Reading edits to a minibinder for a CHC2 zinc finger protein

The starting design is a 64-residue helical minibinder that lays its second and third helices against a zinc finger CHC2-type domain-containing protein from Streptosporangium minutum. Nothing here was made or tested, and all structures and binding outcomes are predictions.

Target sequence: MLRRRPHDRTRPAQERLTHEGITVINTFSDREIFLIQRASPIDGIVSDYVPLHRTDDGHLAGPCPFQPKDSTHEIKVLPQRGLWICFGCVDGGDVIGFIRKRHNLTYVQAAERLLRELDDVR

Starting binder sequence: RISGMSKEEVRRLLRRLARRARRRRHASDDARDRYMMILALVVSFEEGEYEPVRAVLERLLARQ

Folding the sequences together gives this model.
């Protein structure tokens, strides 16, 4: 395919959609985020990092992956809500937040990582 | 501040915190994570985890 002259510097005057350093958070639409979350079940994702066991309430629990091995903190995973919480850490979130914290990523980087995992193997 | 509150008063506080966090959820990555964490607290409180949620709220408000 023929390449156009690289002088095509159209700057769409969208309120928040300039990519040249003005909008840093919104690489994904709300719909794309929803689809990533749905395709990345939080119980499956978290179980790749820590062993989880079922609890009587239909949730899952295991050692908190954000604390040293000797910690007594537990992570609780609510798969029907797509949420996790660690009461000891005073922390919680969704699957994107989990990946963000686990790998010290931005929100966009965590979403991109989850997308790549879906595309690469599946 | 959280000690002495009834379950209904704590529920109302959680809902207020969730509304504020929702309005601010796009301000930063941390703001979005905070919103999702407060949702997890709301759900946990609805499911009967009253004392763990109360303790977390005390720690969150002490960080101000």
């Amino acid at each position: 395919m023929l390449r156009r002259r690289p002088h095509d510097r159209t700057r769409p005057a969208q309120e928040r959609l300039t990519h040249e350093g003005i909008t840093v958070i919104n690489t994904f639409s709300d719909r794309e985020i929803f689809l990533i979350q749905r395709a990345s079940p939080i119980d499956g994702i978290v179980s790749d990092y820590v062993p989880l066991h079922r609890t009587d309430d239909g949730h899952l629990a295991g050692p908190c992956p954000f604390q040293p091995k000797d910690s007594t903190h537990e992570i609780k995973v609510l798969p029907q809500r797509g949420l996790w919480i660690c009461f000891g850490c005073v922390d919680g979130g969704d699957v994107i937040g989990f990946i963000r914290k686990r790998h010290n990523l931005t929100y966009v980087q965590a979403a991109e990582r989850l997308l790549r995992e879906l595309d690469d193997v599946r | 501040r959280i000690s002495g509150m009834s379950k209904e008063e704590v529920r109302r506080l959680l809902r207020r915190l969730a509304r504020r966090a929702r309005r601010r959820r796009h301000a930063s990555d941390d703001a979005r994570d905070r919103y999702m964490m407060i949702l997890a607290l709301v759900v946990s409180f609805e499911e009967g985890e009253y004392e763990p949620v109360r303790a977390v709220l005390e720690r969150l408000l002490a960080r101000q």

At one end of binder helix 2, D29, D30 and D33 form salt bridges with target R100. The middle of that helix crosses target strands around L83, I85 and G92, while helix 3 covers target F87 and V90. Each mutant is built on the best design so far, the incumbent, and compared with it.

The first mutant, D29N+L60R+R63P, is predicted to weaken affinity greatly. Binder D29 had bridged to target R100 and touched T106 and Y107, whereas neutral asparagine makes only a backbone hydrogen bond to R100. Positions 60 and 63 both lose target V90, and proline may disturb helix 3. Any of these changes could contribute.

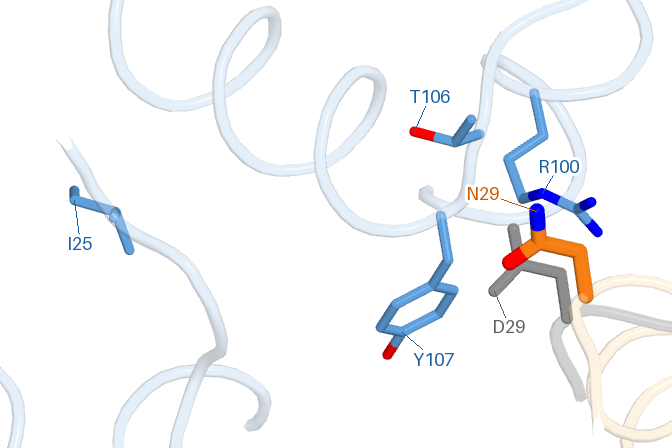
D29N beside target R100, T106 and Y107, with the old side chain gray, the new one orange and target residues blue. The close-ups each come from a single predicted structure, whose polar contacts are dashed; the text counts only contacts that most of the models share.

Benchmarked against the incumbent, S28F+D33W+L39V ranks far lower for predicted binding. The new phenylalanine reaches target T27 and V108, and the valine settles against target L83. Tryptophan hydrogen-bonds to target D91 and touches R100 and Y107, but binder positions 33 and 29 both lose their R100 salt bridges. The added contacts may be poor compensation for that charge pairing.

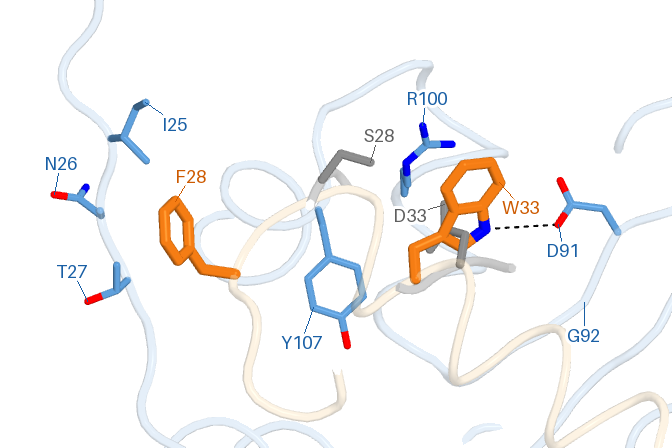
D33W and S28F with target T27, D91, R100 and Y107.

For V53T, the computed verdict is a loss. Either side chain in this helix 3 position only grazes target F87, while binder L60 loses target V90. Threonine's hydroxyl may suit a nonpolar setting poorly, though the contacts give no clear explanation.

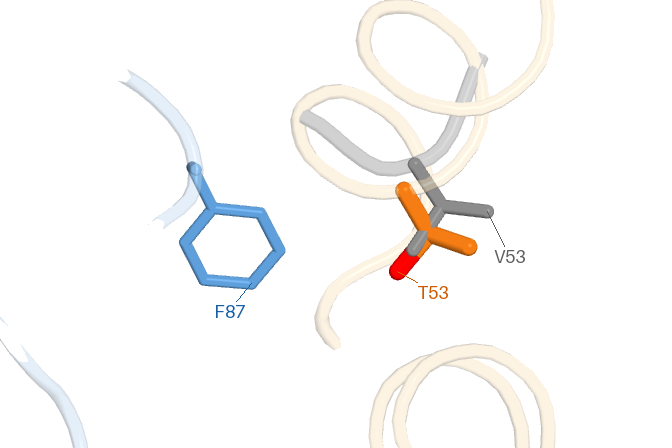
V53T next to target F87.

L41E is predicted to weaken binding sharply. Leucine, midway along helix 2, rested on target I85, and the mutant cannot be placed reliably on the target. Burying a charge against this hydrophobic surface is probably costly.

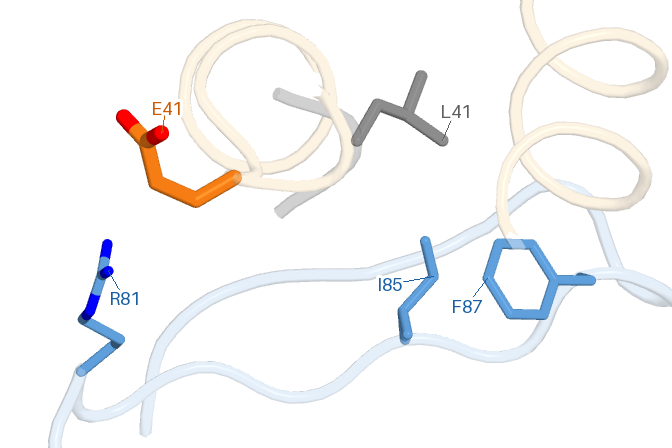
L41E laid onto the earlier design's pose, with target R81, I85 and F87.

The A27V mutant is expected to bind about as well as the incumbent. Neither residue at this helix 1 position keeps a contact with the target. The starting design remains the incumbent.

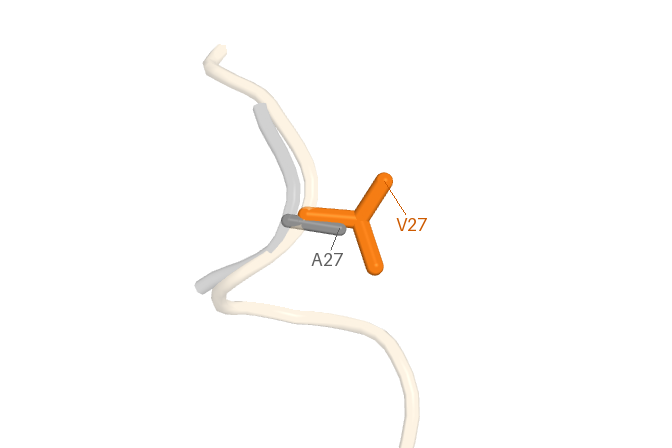
A27V, with no target residue close enough to draw.

A40I brings a large drop in predicted affinity. Alanine in helix 2 sat against target L83 and I85. Isoleucine also reaches G92 and G93, but binder M37, L41 and V43 lose their contacts with target G92, I85 and L78, respectively. The extra bulk seems to unseat its neighbors.

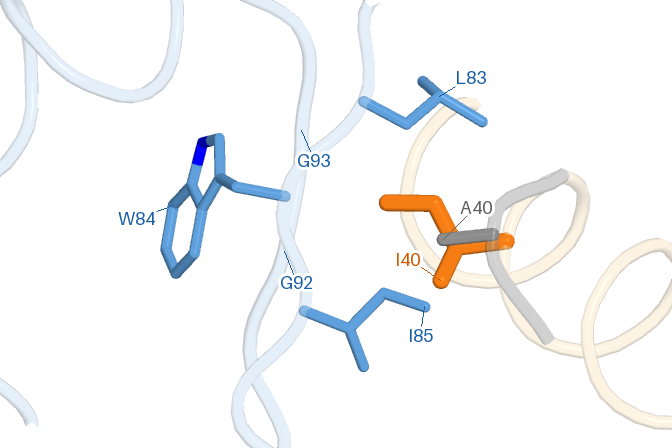
A40I among target L83, I85, G92 and G93.

Set against the incumbent, D29P+E46Q+R59Y ranks far lower in modelled binding. Proline still touches target Y107, but has neither the charge to pair with R100 nor a backbone NH to donate. Position 46 skims target R81 as before, and tyrosine keeps target V90 while dropping the hydrogen bond to the G88 backbone. Losing D29 is again a suspect, though no mutant isolates it.

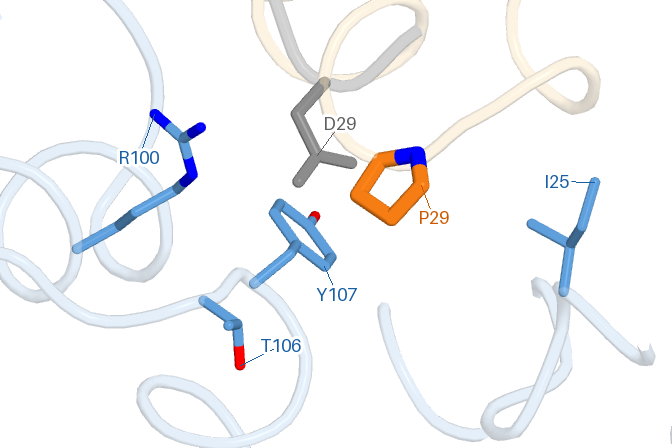
D29P with target R100, T106 and Y107.

The computed verdict on A40L is a heavy loss. With leucine replacing the alanine that faced target L83 and I85, no dependable binding pose emerges. Two differently shaped hydrophobic residues have now fared badly here, which suggests that space is the limit.

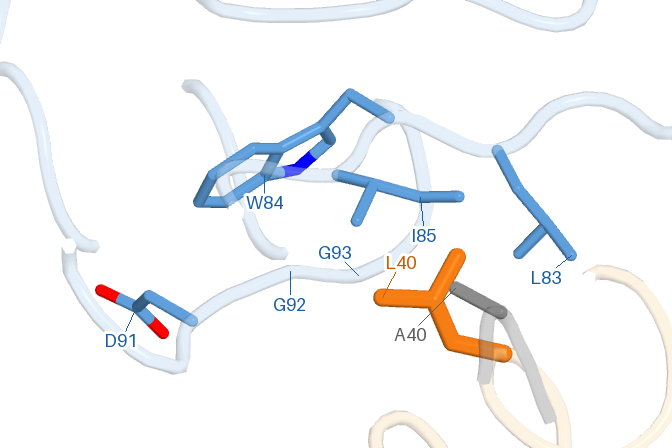
A40L near target L83, I85, G92 and G93.

R59M leaves predicted binding essentially unchanged. In helix 3, methionine preserves arginine's contact with target V90 but gives up the hydrogen bond to the G88 backbone. That bond appears dispensable, so its loss is an unlikely explanation for the mutant containing R59Y.

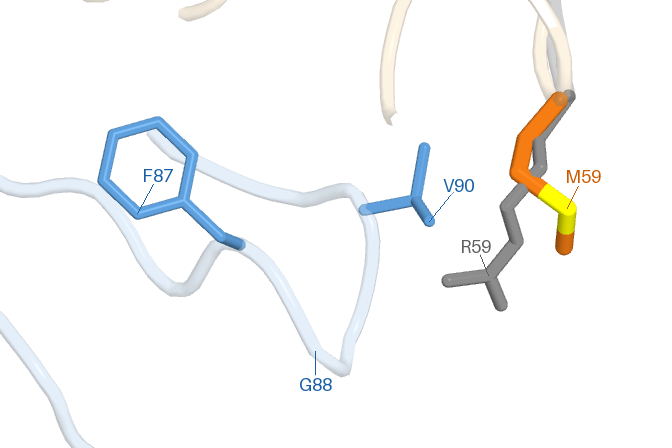
R59M beside target F87, G88 and V90.

The D30Y mutant is predicted to bind less tightly than the incumbent. Aspartate formed a salt bridge with target R100, and tyrosine finds no lasting contact in exchange. This single edit gives cleaner evidence that charge pairing with R100 matters.

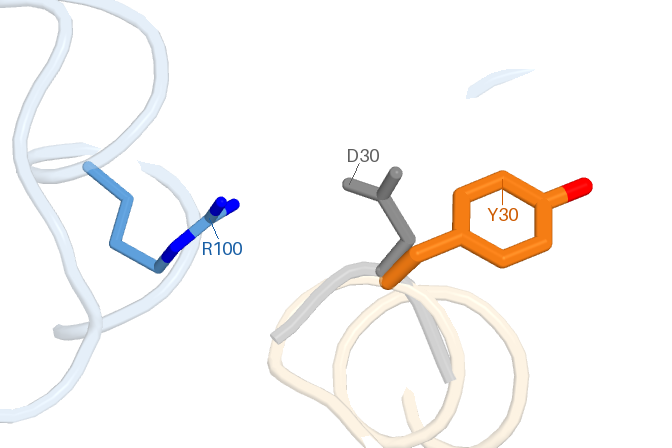
D30Y near target R100.

A27L+R32D+D33T lowers predicted affinity severely, and the model finds no convincing pose. Binder R32 had leaned on target Y107, and D33 had paired with R100. These are likelier culprits than position 27, which made no steady contact, but the edits cannot be separated.

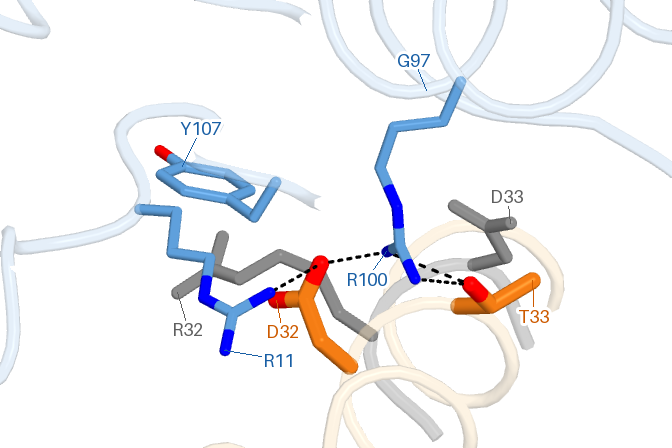
R32D and D33T with target R100 and Y107.

Compared with the incumbent, M37T ranks higher for predicted binding. Methionine in helix 2 lay against target D91 and G92. Threonine touches V90 and D91 and hydrogen-bonds to the G92 backbone, and binder E46 gains a salt bridge with target R81. A short polar side chain plausibly suits the backbone that glycine leaves exposed, although several neighboring contacts also shift. This mutant becomes the incumbent.

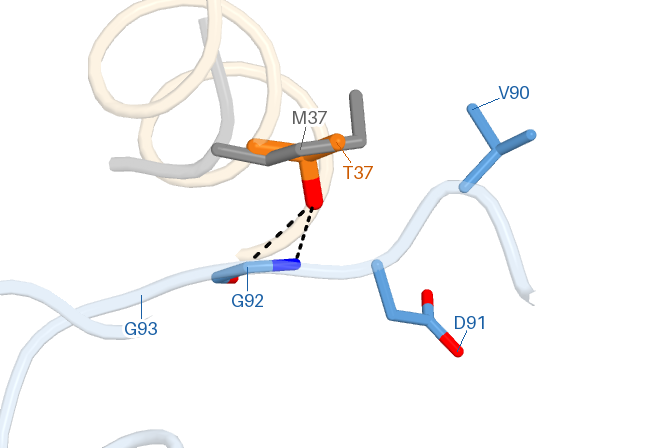
M37T against target V90, D91, G92 and G93.

For D30E, the computed verdict is neutral. Glutamate retains the salt bridge with target R100. Taken with D30Y, this suggests that negative charge matters more here than exact length. The incumbent keeps its aspartate.

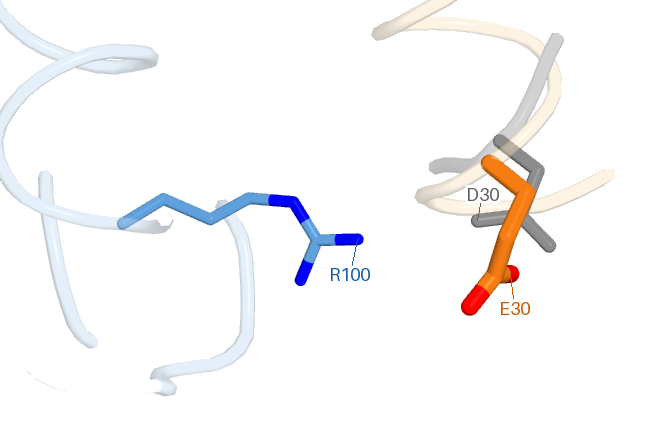
D30E with target R100.

V43A has little effect on predicted binding. Valine in helix 2 touched target R81 and L83. Alanine keeps only R81, which binder E47 now also rests against. The L83 contact seems expendable, and the edit is not carried forward.

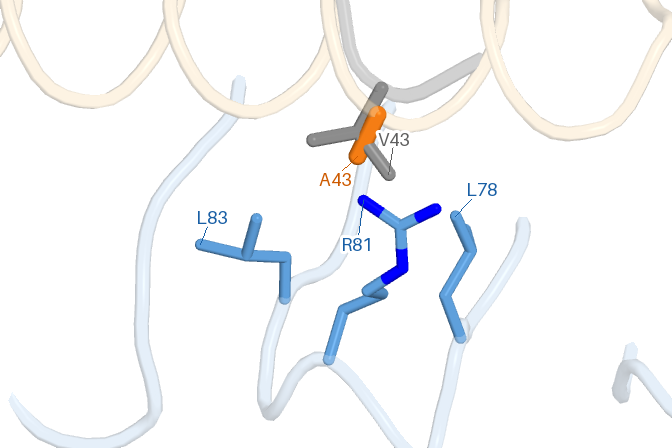
V43A beside target L78, R81 and L83.

The E47A+E51G+V56A mutant is expected to bind more tightly than the incumbent. Binder E47 gives up a hydrogen bond to target H59 and a salt bridge with R81, while position 51 has no stable target contact either way. Alanine at 56 still meets target F87 and V90. Binder R59 regains V90, and R63 hydrogen-bonds to the target's C89 backbone. Perhaps helix 3 sits closer, but no one edit can take the credit. All three join M37T in the new incumbent.

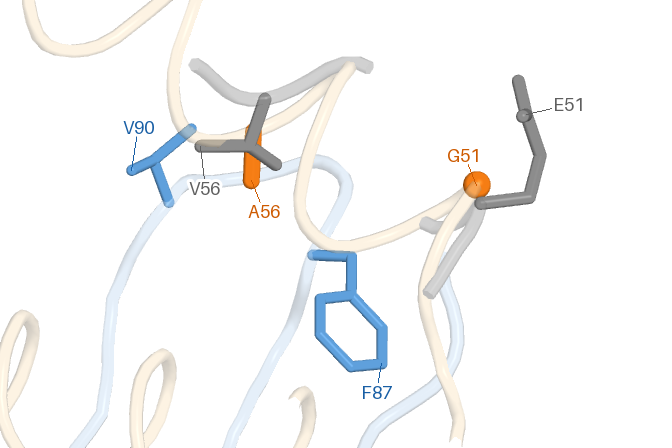
V56A and E51G with target F87 and V90.

M36Y+L41M+S44M leaves predicted affinity about where it was. Tyrosine keeps target G93 and D94 and adds L83. Methionine at 44 extends beyond target F87 to H59 and L78, while methionine at 41 trades F87 for glancing contact with I85 and V90. Gains and losses along helix 2 may cancel, and the incumbent stays.

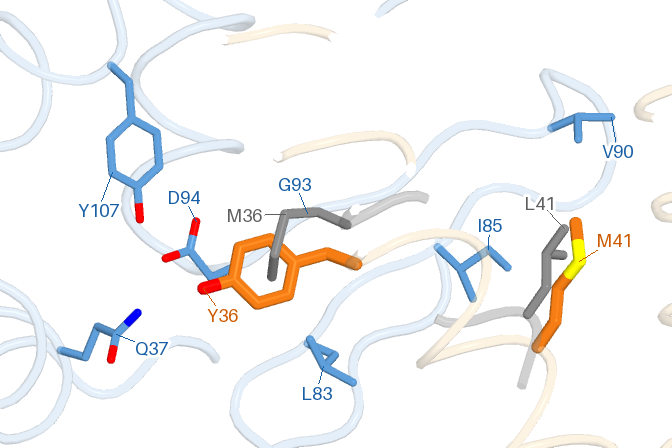
M36Y and L41M with target L83, I85, V90, G93 and D94.

Benchmarked against the incumbent, E49A ranks about equally for predicted binding. This loop glutamate bridged to target K76 and touched F87, but also lay near negatively charged target D57. Alanine merely brushes F87. Removing an attraction and a repulsion together may balance out, and the edit is not kept.

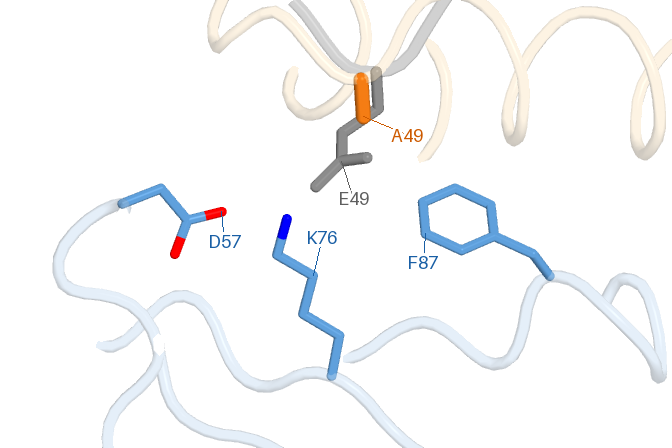
E49A near target D57, K76 and F87.

The best design overall carries M37T+E47A+E51G+V56A. It is predicted to bind better than the start, with a confidently modelled interface.

Final binder sequence: RISGMSKEEVRRLLRRLARRARRRRHASDDARDRYMTILALVVSFEAGEYGPVRAALERLLARQ

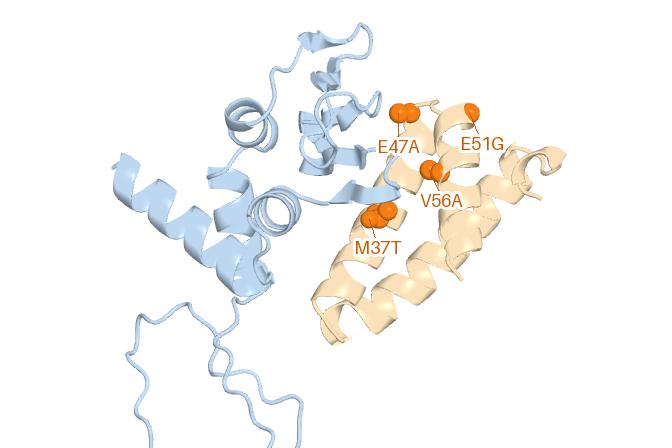
The final complex, with the target pale blue, the binder pale orange and side chains that differ from the start as orange spheres.

The predictions favor an acidic cluster facing target R100. Binder position 30 accepts aspartate or glutamate, and D29 and D33 look worth keeping, though they were only changed alongside other edits. Over the target strands, the predictions favor threonine at 37 to reach the G92 backbone, a small alanine at 40 against I85, and a hydrophobic residue at 41. Target F87 and V90 are covered by largely nonpolar contacts from binder P52, V53, A56 and L60, while positions 43, 49 and 59 appear more forgiving.

The changes to avoid are bulk at 40, negative charge at 41, threonine at 53 and removal of the acids around target R100. In these models, close fit and matched chemistry count for more than simply touching more of the target.